# Exploring a minibinder's interface with a BFN domain protein

The target is a BFN domain-containing protein from the Terrabacteria group.

Target sequence: MVEMTVESVRINLATQQRVVILKATQQERYLFIWIAHAEAYAIAVELQGATSQRPLTHDLLKNVIGELGAHLESIVISDLIDEIFYARLVLDVAGRHVEIDSRPSDAIALAVRTKTPIYIDESVLERAGVTLETSEESPTEKENDVQSMKEDENLDAYRDFINSLDVLDEFGKD

Starting binder sequence: PPGAFQKLYFLAQILLEKMGLTEEAEEFEEYMVEIVEEVEEEAEEEEESEEGEEERDRILMKKIAEFVERVLKKAAQ

This is the structural model for those sequences.
């Protein structure tokens, strides 16, 4: 299990598609999950600390869980099946361990409200995650930095950016 | 899960923001709205196919890479 934080909720303005972006707490590893408009709003509102006069659906969900005597311990993004992400709510109900299937968007909207940990299964992050690498990492590369000008440093960052998107080859695969 | 174009789009935004190039990240969004519209207009003139969709995505990703390269080169001056 890898602990994740919500980096942001973003919209591709060109395509109107909405994404929640999770980042590993200890690494430059990212997971991108498509989410619908209402769930994107629910996550974004909570991240911004905004309040509304009436509870949103996910505020109500939090309240119901609490009023029924349950405690949300964590959420887990547990599977990627047929290009659909699955999540589980991990609850304690009067000392019983309970897990409930959930869309990642709903689980995340709840987790940000309850300030509970977000985890991802390593296999899911390995299959669907993206690593943003930097060129500073290998000590064996010191010798050839002489060729790098300031432009070369930016070109190395650009090249690492492109290479960190191994998914470019996935277009034609499969 | 998002495809390669979408991942590159959002990673480009993240990269620019991490480098403190916040205005350039906003310019990137405006630029990509125009480019997607141009690519979509061209697609309407041509027969639609899976190969056409893949080609459009490659064009879009190339435009992202070119934008980021220009901005990074400028920031290095």
């Amino acid at each position: 299990m890898v602990e994740m934080t919500v980096e942001s909720v973003r919209i591709n303005l060109a395509t109107q598609q909405r994404v929640v972006i999770l980042k590993a707490t200890q690494q430059e590893r990212y997971l991108f999950i498509w989410i619908a408009h209402a769930e994107a709003y629910a996550i974004a509102v909570e991240l911004q600390g905004a309040t509304s006069q009436r509870p949103l659906t996910h505020d109500l969900l939090k309240n119901v869980i609490g009023e029924l005597g349950a405690h949300l311990e964590s959420i887990v993004i547990s599977d990627l099946i047929d290009e659909i992400f699955y999540a589980r709510l991990v609850l304690d109900v009067a000392g019983r361990h309970v897990e409930i299937d959930s869309r990642p968007s709903d689980a995340i909207a709840l987790a940000v409200r309850t300030k509970t940990p977000i985890y991802i299964d390593e296999s899911v992050l390995e299959r669907a995650g993206v690593t943003l690498e930097t060129s500073e990492e290998s000590p064996t590369e010191k010798e050839n930095d002489v060729q790098s000008m300031k432009e070369d440093e930016n070109l190395d960052a650009y090249r690492d950016f492109i290479n960190s998107l191994d998914v470019l080859d996935e277009f034609g695969k499969d | 899960p998002p495809g390669a174009f979408q991942k590159l789009y959002f990673l480009a935004q993240i990269l620019l923001e991490k480098m403190g190039l916040t205005e350039e990240a906003e310019e990137f969004e405006e630029y990509m709205v125009e480019i997607v519209e141009e690519v979509e207009e061209e697609a309407e003139e041509e027969e639609e196919s899976e190969e056409g969709e893949e080609e459009r995505d490659r064009i879009l990703m190339k435009k992202i890479a070119e934008f980021v390269e220009r901005v990074l080169k400028k920031a290095a001056q």

All structures and outcomes here are computed predictions, and none has been verified by measurement.

## Round 1: E29Y

The first change put tyrosine in place of Glu29, which sat on the binder's second helix against the target's Leu13. For E29Y, predicted binding was lower, so the starting design remained the incumbent, the best design so far.

Tyr29 still touched Leu13, but the binder shifted, and its Gln6 lost a hydrogen bond to the target's Thr15. The ring may have been hard to fit beside this target loop without disturbing contacts elsewhere.

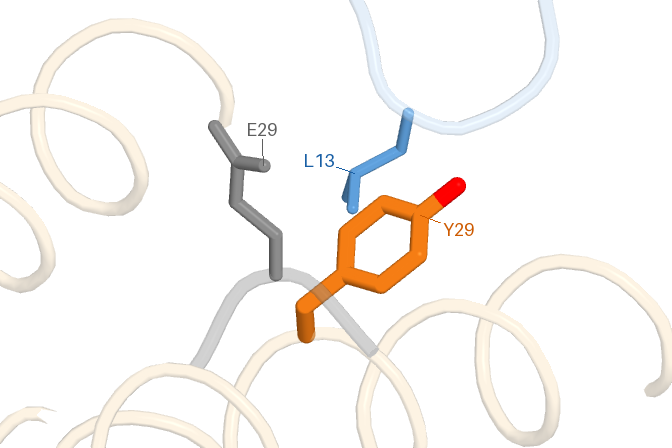
E29Y beside the target's Leu13, with the old side chain in gray, the new one in orange and the target residue in blue. Throughout, dashed lines are the polar contacts of just the one model drawn; a bond that most other predictions lack is treated as absent in the text.

## Round 2: F10N

Phe10, on the binder's first helix, lay among the target's Arg10, Ile11, Asn12, Val19, Ile21, Phe32 and Trp34. Modelling its change to asparagine suggested far poorer binding, and the change was dropped.

The variant could not be placed on the target with confidence. A small polar amide probably could not replace an aromatic ring covering this largely hydrophobic patch of the target's strands.

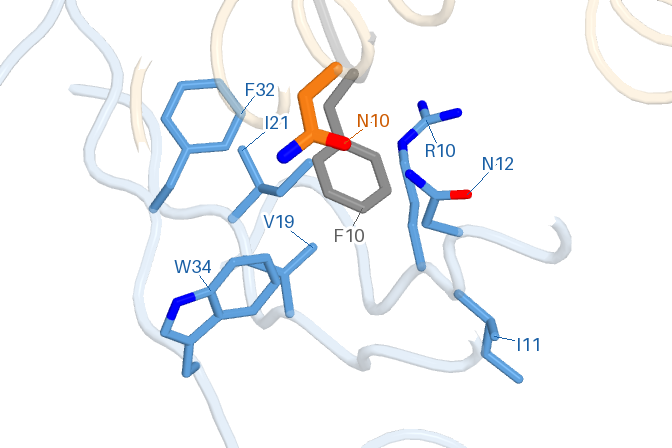
F10N laid onto the earlier design's pose, with the target's Arg10, Ile11, Asn12, Val19, Ile21, Phe32 and Trp34.

## Round 3: R58V

Arg58, on the binder's third helix, had no lasting contact with the target. Compared with the incumbent, R58V produced roughly equivalent predicted binding and was not kept.

Valine made no lasting contact either, which likely explains why losing a long, charged side chain mattered so little.

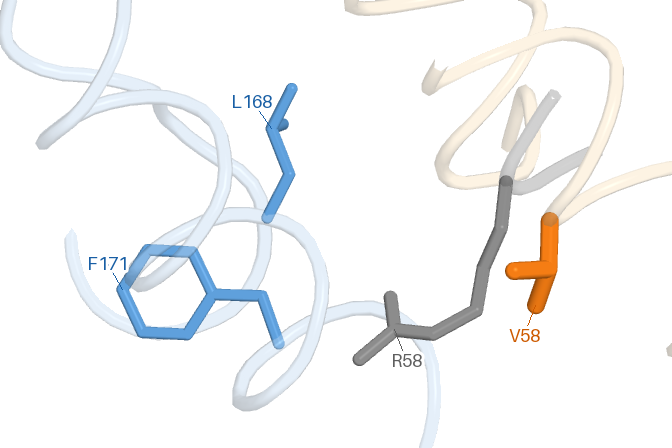
R58V with the target's Leu168 and Phe171.

## Round 4: V33W

Val33, on the binder's second helix, rested against the target's Leu13 and Ala14. Changing it to tryptophan rendered the binder less potent in the prediction, so valine stayed.

Trp33 touched the same loop residues, while the binder's Ala4 lost contact with the target's Leu168. The extra bulk found no new partners and may have strained the fit elsewhere.

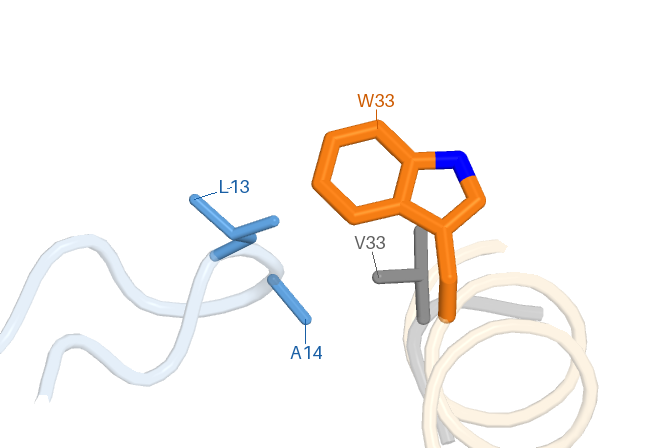
V33W with the target's Leu13 and Ala14.

## Round 5: K7P and L8A

Two neighbours on the binder's first helix changed together. Lys7, which touched the target's Phe32 and Val130, became proline, and Leu8, which touched its Phe161 and Leu165, became alanine. The computed verdict was a roughly equivalent binder, and the incumbent stood.

Pro7 met the target's Phe32 and Leu168, while Ala8 only grazed its Phe161, Leu165 and Leu168. Proline is often tolerated near the start of a helix, which may apply here, and leucine's bulk seemed dispensable in this pairing.

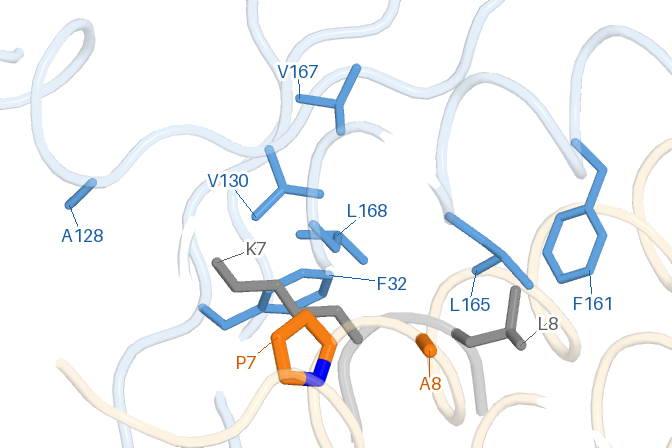
K7P and L8A with target residues including Phe32, Val130, Phe161, Leu165 and Leu168.

## Round 6: Y9D and E29M

The binder's Tyr9, on the first helix against the target's Asn12, became aspartate, and its Glu29, against the target's Leu13, became methionine. Predicted binding moved downward, and both changes were discarded.

Asp9 formed a hydrogen bond to Asn12, but Met29 hardly reached Leu13, and the binder's Pro1 and Pro2 lost some packing. The new bond may not have made up for the lost aromatic surface, though either change could have been responsible.

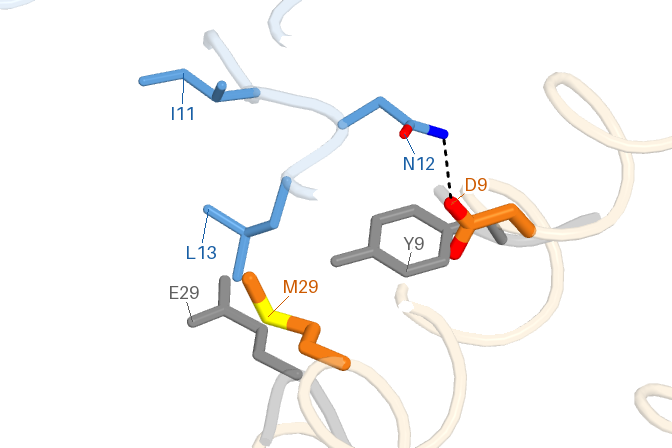
Y9D and E29M with the target's Ile11, Asn12 and Leu13.

## Round 7: L8A and L15Y

On the binder's first helix, Leu8 became alanine and Leu15 became tyrosine. Both leucines had touched the target's Phe161, and Leu8 also met its Leu165. For this pair, predicted binding was higher, and the variant became the incumbent.

Ala8 only brushed the target's Leu165 and Leu168. Tyr15 lay against the target's Leu132, Ala157 and Phe161 and hydrogen-bonded to the backbone of Ala157 and Tyr158. Tyrosine plausibly suited this spot by offering a ring for the hydrophobic side chains and a hydroxyl for the backbone, although neither change was tested alone.

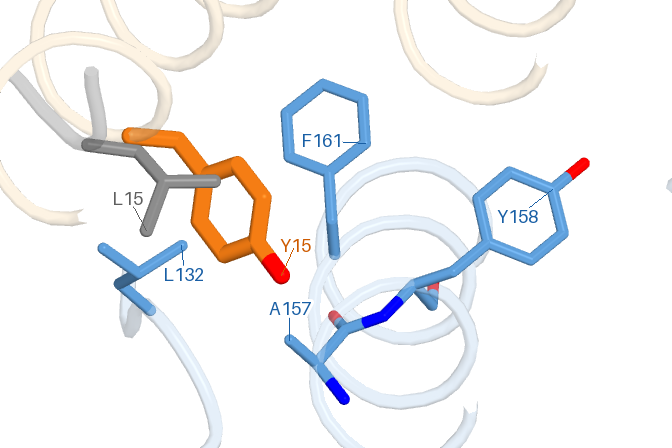
L15Y with the target's Leu132, Ala157, Tyr158 and Phe161.

## Round 8: F5W

Phe5, early in the binder's first helix, made only glancing contact with the target's Asn12 and Thr15. Modelling F5W suggested better binding, and it joined L8A and L15Y in the incumbent.

Trp5 settled against Thr15, probably because its larger ring spanned a gap that phenylalanine left open. The binder's Lys7 also gained contact with the target's Trp34, and its Met61 with the target's Leu165, while its Pro1 and Pro2 lost some packing. The benefit may therefore not have been purely local.

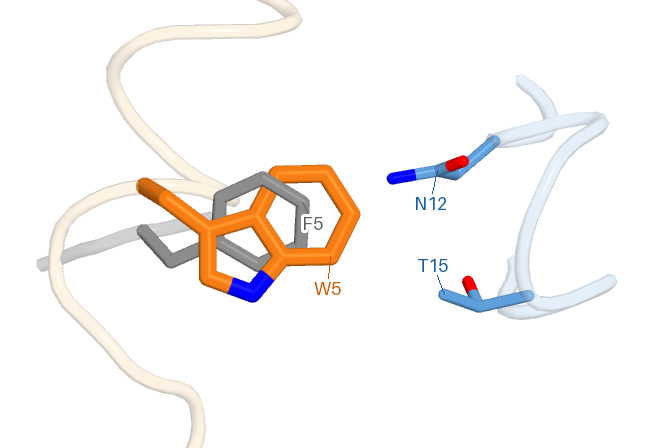
F5W with the target's Asn12 and Thr15.

## Round 9: E41R and E46A

Glu41 and Glu46, on the binder's second helix, had no steady partners on the target. Changing them to arginine and alanine produced about the same predicted binding as the incumbent, and neither was retained.

The new residues did not engage the target either, so the shift in charge probably had little to act on. The binder's Lys18 lost contact with the target's Leu132 at no evident cost.

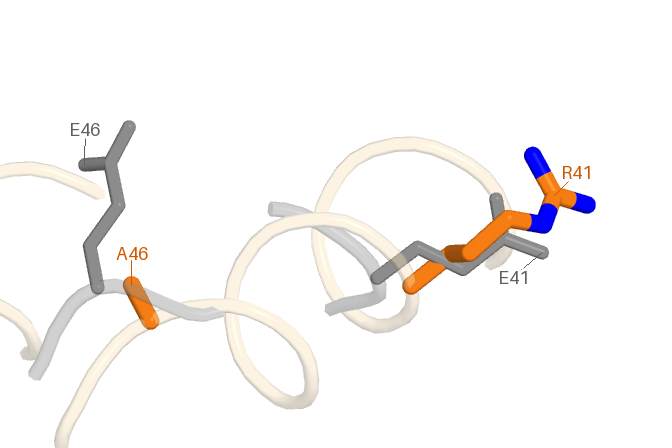
E41R and E46A, with no target residue close enough to draw.

## Round 10: K7M and V68Q

The binder's Lys7, now touching the target's Phe32, Trp34 and Leu168, became methionine. Its Val68, on the third helix against the target's Phe161, became glutamine. Together they were predicted to render the binder far less potent, and the incumbent held.

Met7 touched the target's Phe32 and Val130. Gln68 traded Phe161 for the target's Tyr158 and Ile162, hydrogen-bonding to the former, while the binder's Tyr15 lost its bond to the backbone of the target's Ala157. A polar group at position 68 may have unsettled a hydrophobic cluster, but this round could not separate the two changes.

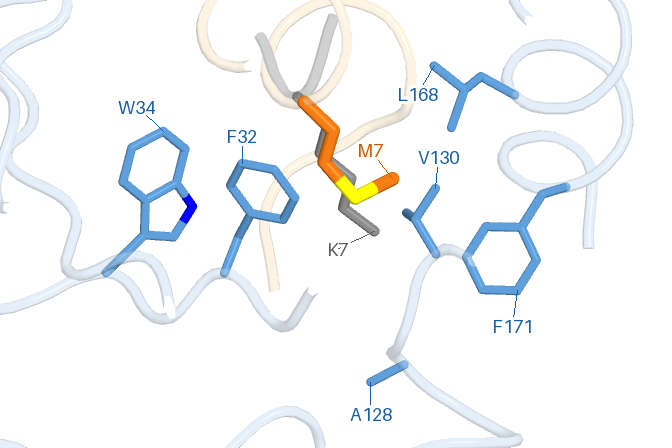
K7M with target residues including Phe32, Trp34, Val130 and Leu168.

## Round 11: E69A

Glu69, on the binder's third helix, leaned on the target's Tyr158. The predicted verdict on E69A was an essentially equivalent binder, so glutamate stayed.

Ala69 still touched Tyr158, suggesting that this contact needed only the part of the residue nearest the backbone and owed little to its charge.

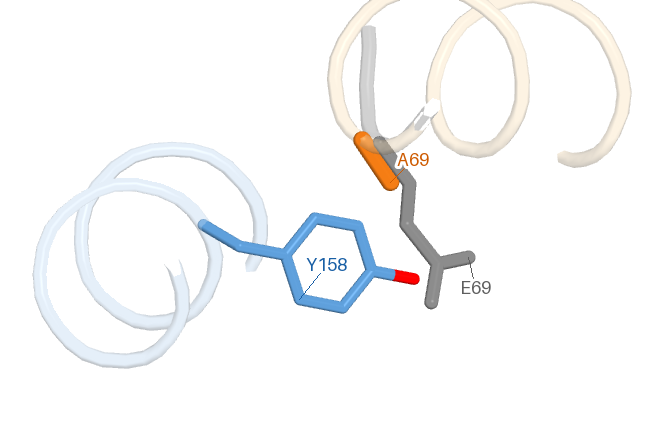
E69A with the target's Tyr158.

## Round 12: K7T and E69A

E69A, beside the target's Tyr158, returned together with threonine in place of the binder's Lys7, which touched the target's Phe32, Trp34 and Leu168. Predicted binding moved in no clear direction, and the pair was set aside.

Thr7 kept Phe32 and Leu168 as partners, and Ala69 kept Tyr158. Since E69A alone had been neutral, lysine's length and charge appeared unnecessary at position 7.

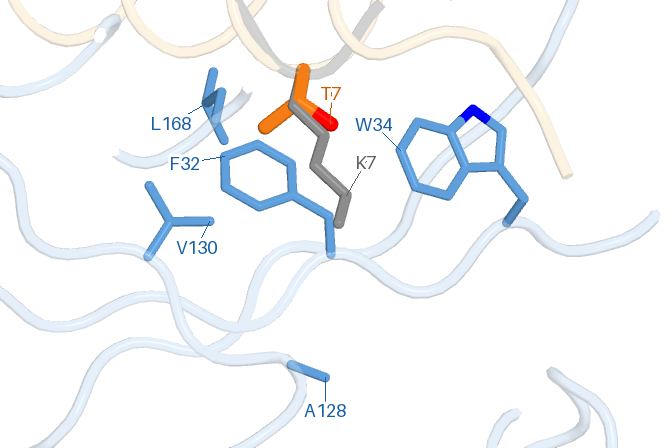
K7T with the target's Phe32, Trp34, Ala128, Val130 and Leu168.

## Round 13: K62R

Lys62, on the binder's third helix, did not consistently touch the target. For K62R, predicted binding was about steady, leaving the incumbent in place.

Arginine preserved the positive charge and found no regular partner, so the target probably saw little difference.

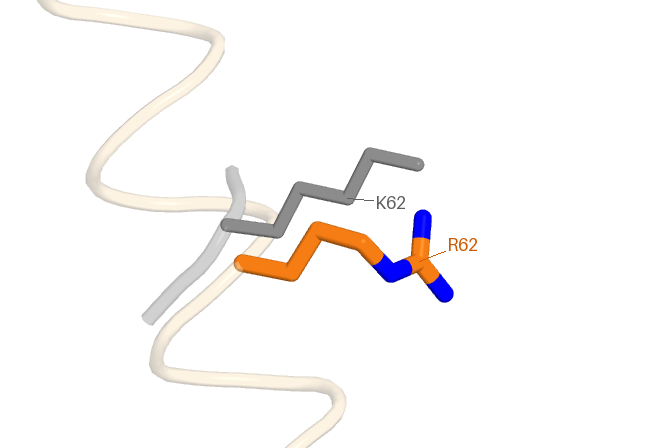
K62R, with no target residue near enough to show.

## Round 14: G3P and S49T

Gly3 and Ser49, both in binder loops and without stable target contacts, became proline and threonine. Modelling suggested essentially unchanged binding, and neither change was carried forward.

The replacements also lacked stable contacts. Proline restricts a backbone much more than glycine does, but any stiffening brought no apparent benefit in this pair.

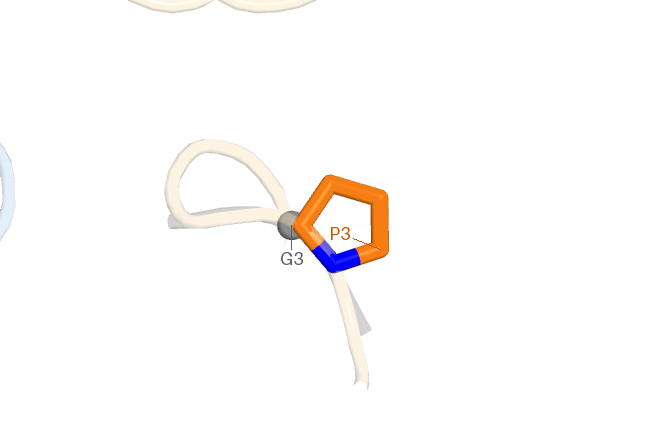
G3P, with no target residue close enough to appear.

## Round 15: E41R

The binder's Glu41, which had no steady target partner, changed to arginine on its own. Against the incumbent, this produced about equivalent predicted binding and was not adopted.

Arg41 stayed unengaged too. As in round 9, the charge reversal was probably too far from the interface to matter.

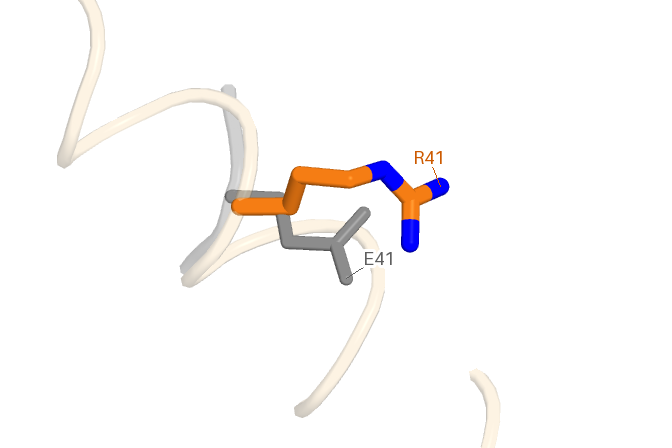
E41R, with no target residue within drawing range.

## Round 16: A8M and I14H

On the binder's first helix, Ala8 became methionine and Ile14 became histidine. Ala8 had skimmed the target's Phe161, Leu165 and Leu168, while Ile14 had rested on its Ile21 and Tyr30. The computed verdict was a severely impaired binder, and both changes were rejected.

The binder shifted, with Met8 against the target's Tyr158 and Phe161 and His14 hydrogen-bonded to the target's Glu7 and Arg10. The binder's Phe10 also lost contact with the target's Ile21. Histidine may have favored polar partners over the hydrophobic patch, or methionine may have pushed the helix aside. Size alone seems a weak explanation at position 8, where leucine had once fitted.

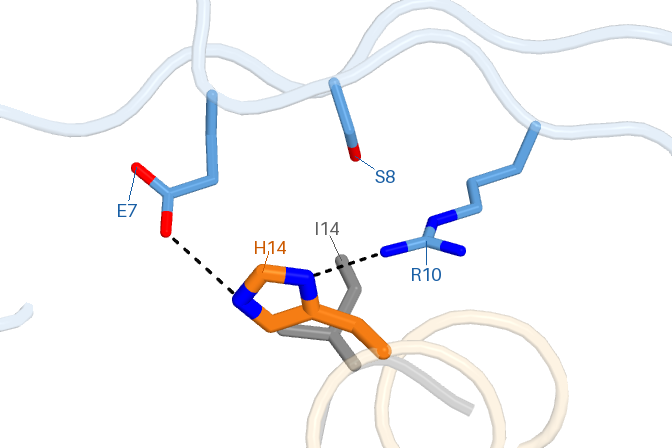
I14H with the old binder laid onto the new pose, beside the target's Glu7, Ser8 and Arg10.

## Round 17: A76N

Ala76, near the end of the binder's third helix, touched the target's Glu151 and made a backbone hydrogen bond to its Gln147. A76N left the binder neither clearly more nor less potent in the prediction, and alanine stayed.

Asn76 instead lay against the target's Asn154 and hydrogen-bonded to it, apparently exchanging one polar contact for another of similar value.

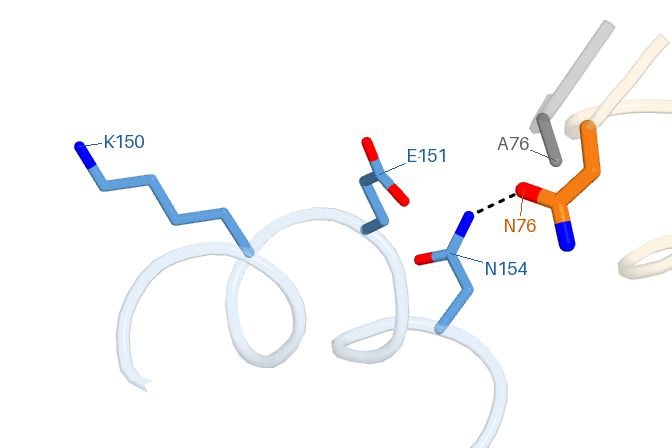
A76N with the target's Lys150, Glu151 and Asn154.

## Round 18: V68R

The binder's Val68, seated against the target's Phe161, became arginine. Predicted binding went sharply downward, and valine was retained.

Arg68 still touched Phe161, but the binder's Tyr15 lost both its packing and its backbone hydrogen bond with the target's Ala157. That bond had also vanished in round 10. A longer, polar or charged side chain at position 68 likely disrupted the way Tyr15 met this target helix.

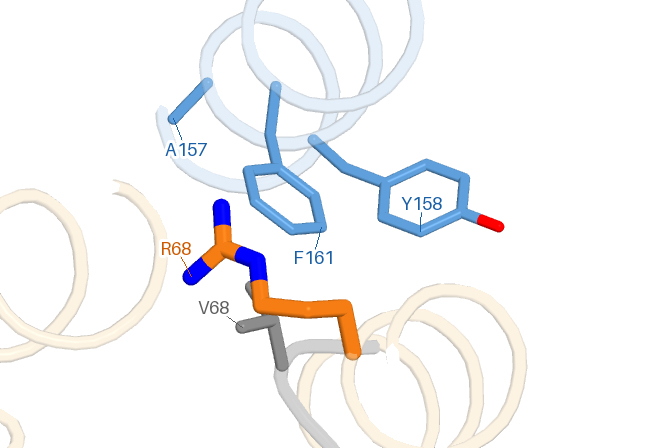
V68R with the target's Ala157, Tyr158 and Phe161.

## The final design

The best design was the incumbent from round 8, carrying F5W, L8A and L15Y. It was predicted to bind far better than the starting design, with a confidently modelled interface.

Final binder sequence: PPGAWQKAYFLAQIYLEKMGLTEEAEEFEEYMVEIVEEVEEEAEEEEESEEGEEERDRILMKKIAEFVERVLKKAAQ

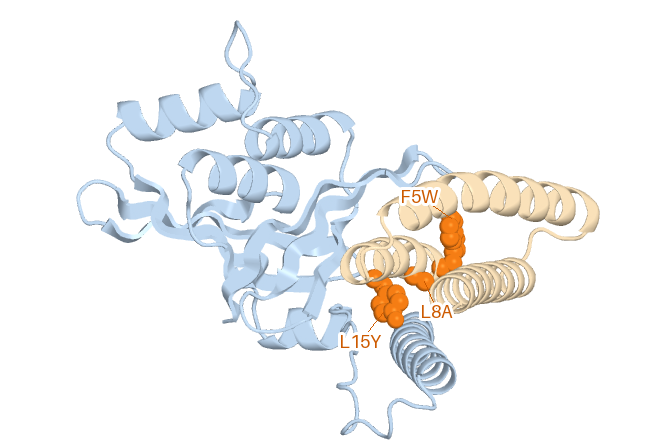
The whole final complex, with the target in pale blue, the binder in pale orange and the side chains from F5W, L8A and L15Y as orange spheres.

## What this target wants from a binder

The predictions favored a hydrophobic face on the binder's first helix, laid across the target's strands. Aromatic Phe10 was central, covering the patch around the target's Val19, Ile21 and Phe32, with nonpolar Ile14 beside it. At the edge, the binder's Glu17 and Lys18 formed salt bridges with the target's Arg10 and Glu28, though neither was varied. Binder position 5 favored tryptophan's large ring against the target's Thr15.

A second cluster formed around the target's Phe161, involving the binder's Leu11, Ala12, Tyr15, Ile64 and Val68. Here the predictions favored compact, nonpolar valine at 68 and, paired with alanine at 8, a tyrosine at 15 that could both pack and hydrogen-bond to the target's backbone.

They argued against a small polar residue at binder position 10, arginine at 68, and bulky rings at 29 or 33 beside the target's Leu13 loop. Y9D with E29M, K7M with V68Q, and A8M with I14H were also unfavorable as pairs, even though each made new hydrogen bonds. Changes away from the interface did little, as did those tried at binder positions 69 and 76. Overall, the predictions favored adding contacts while leaving both hydrophobic clusters intact.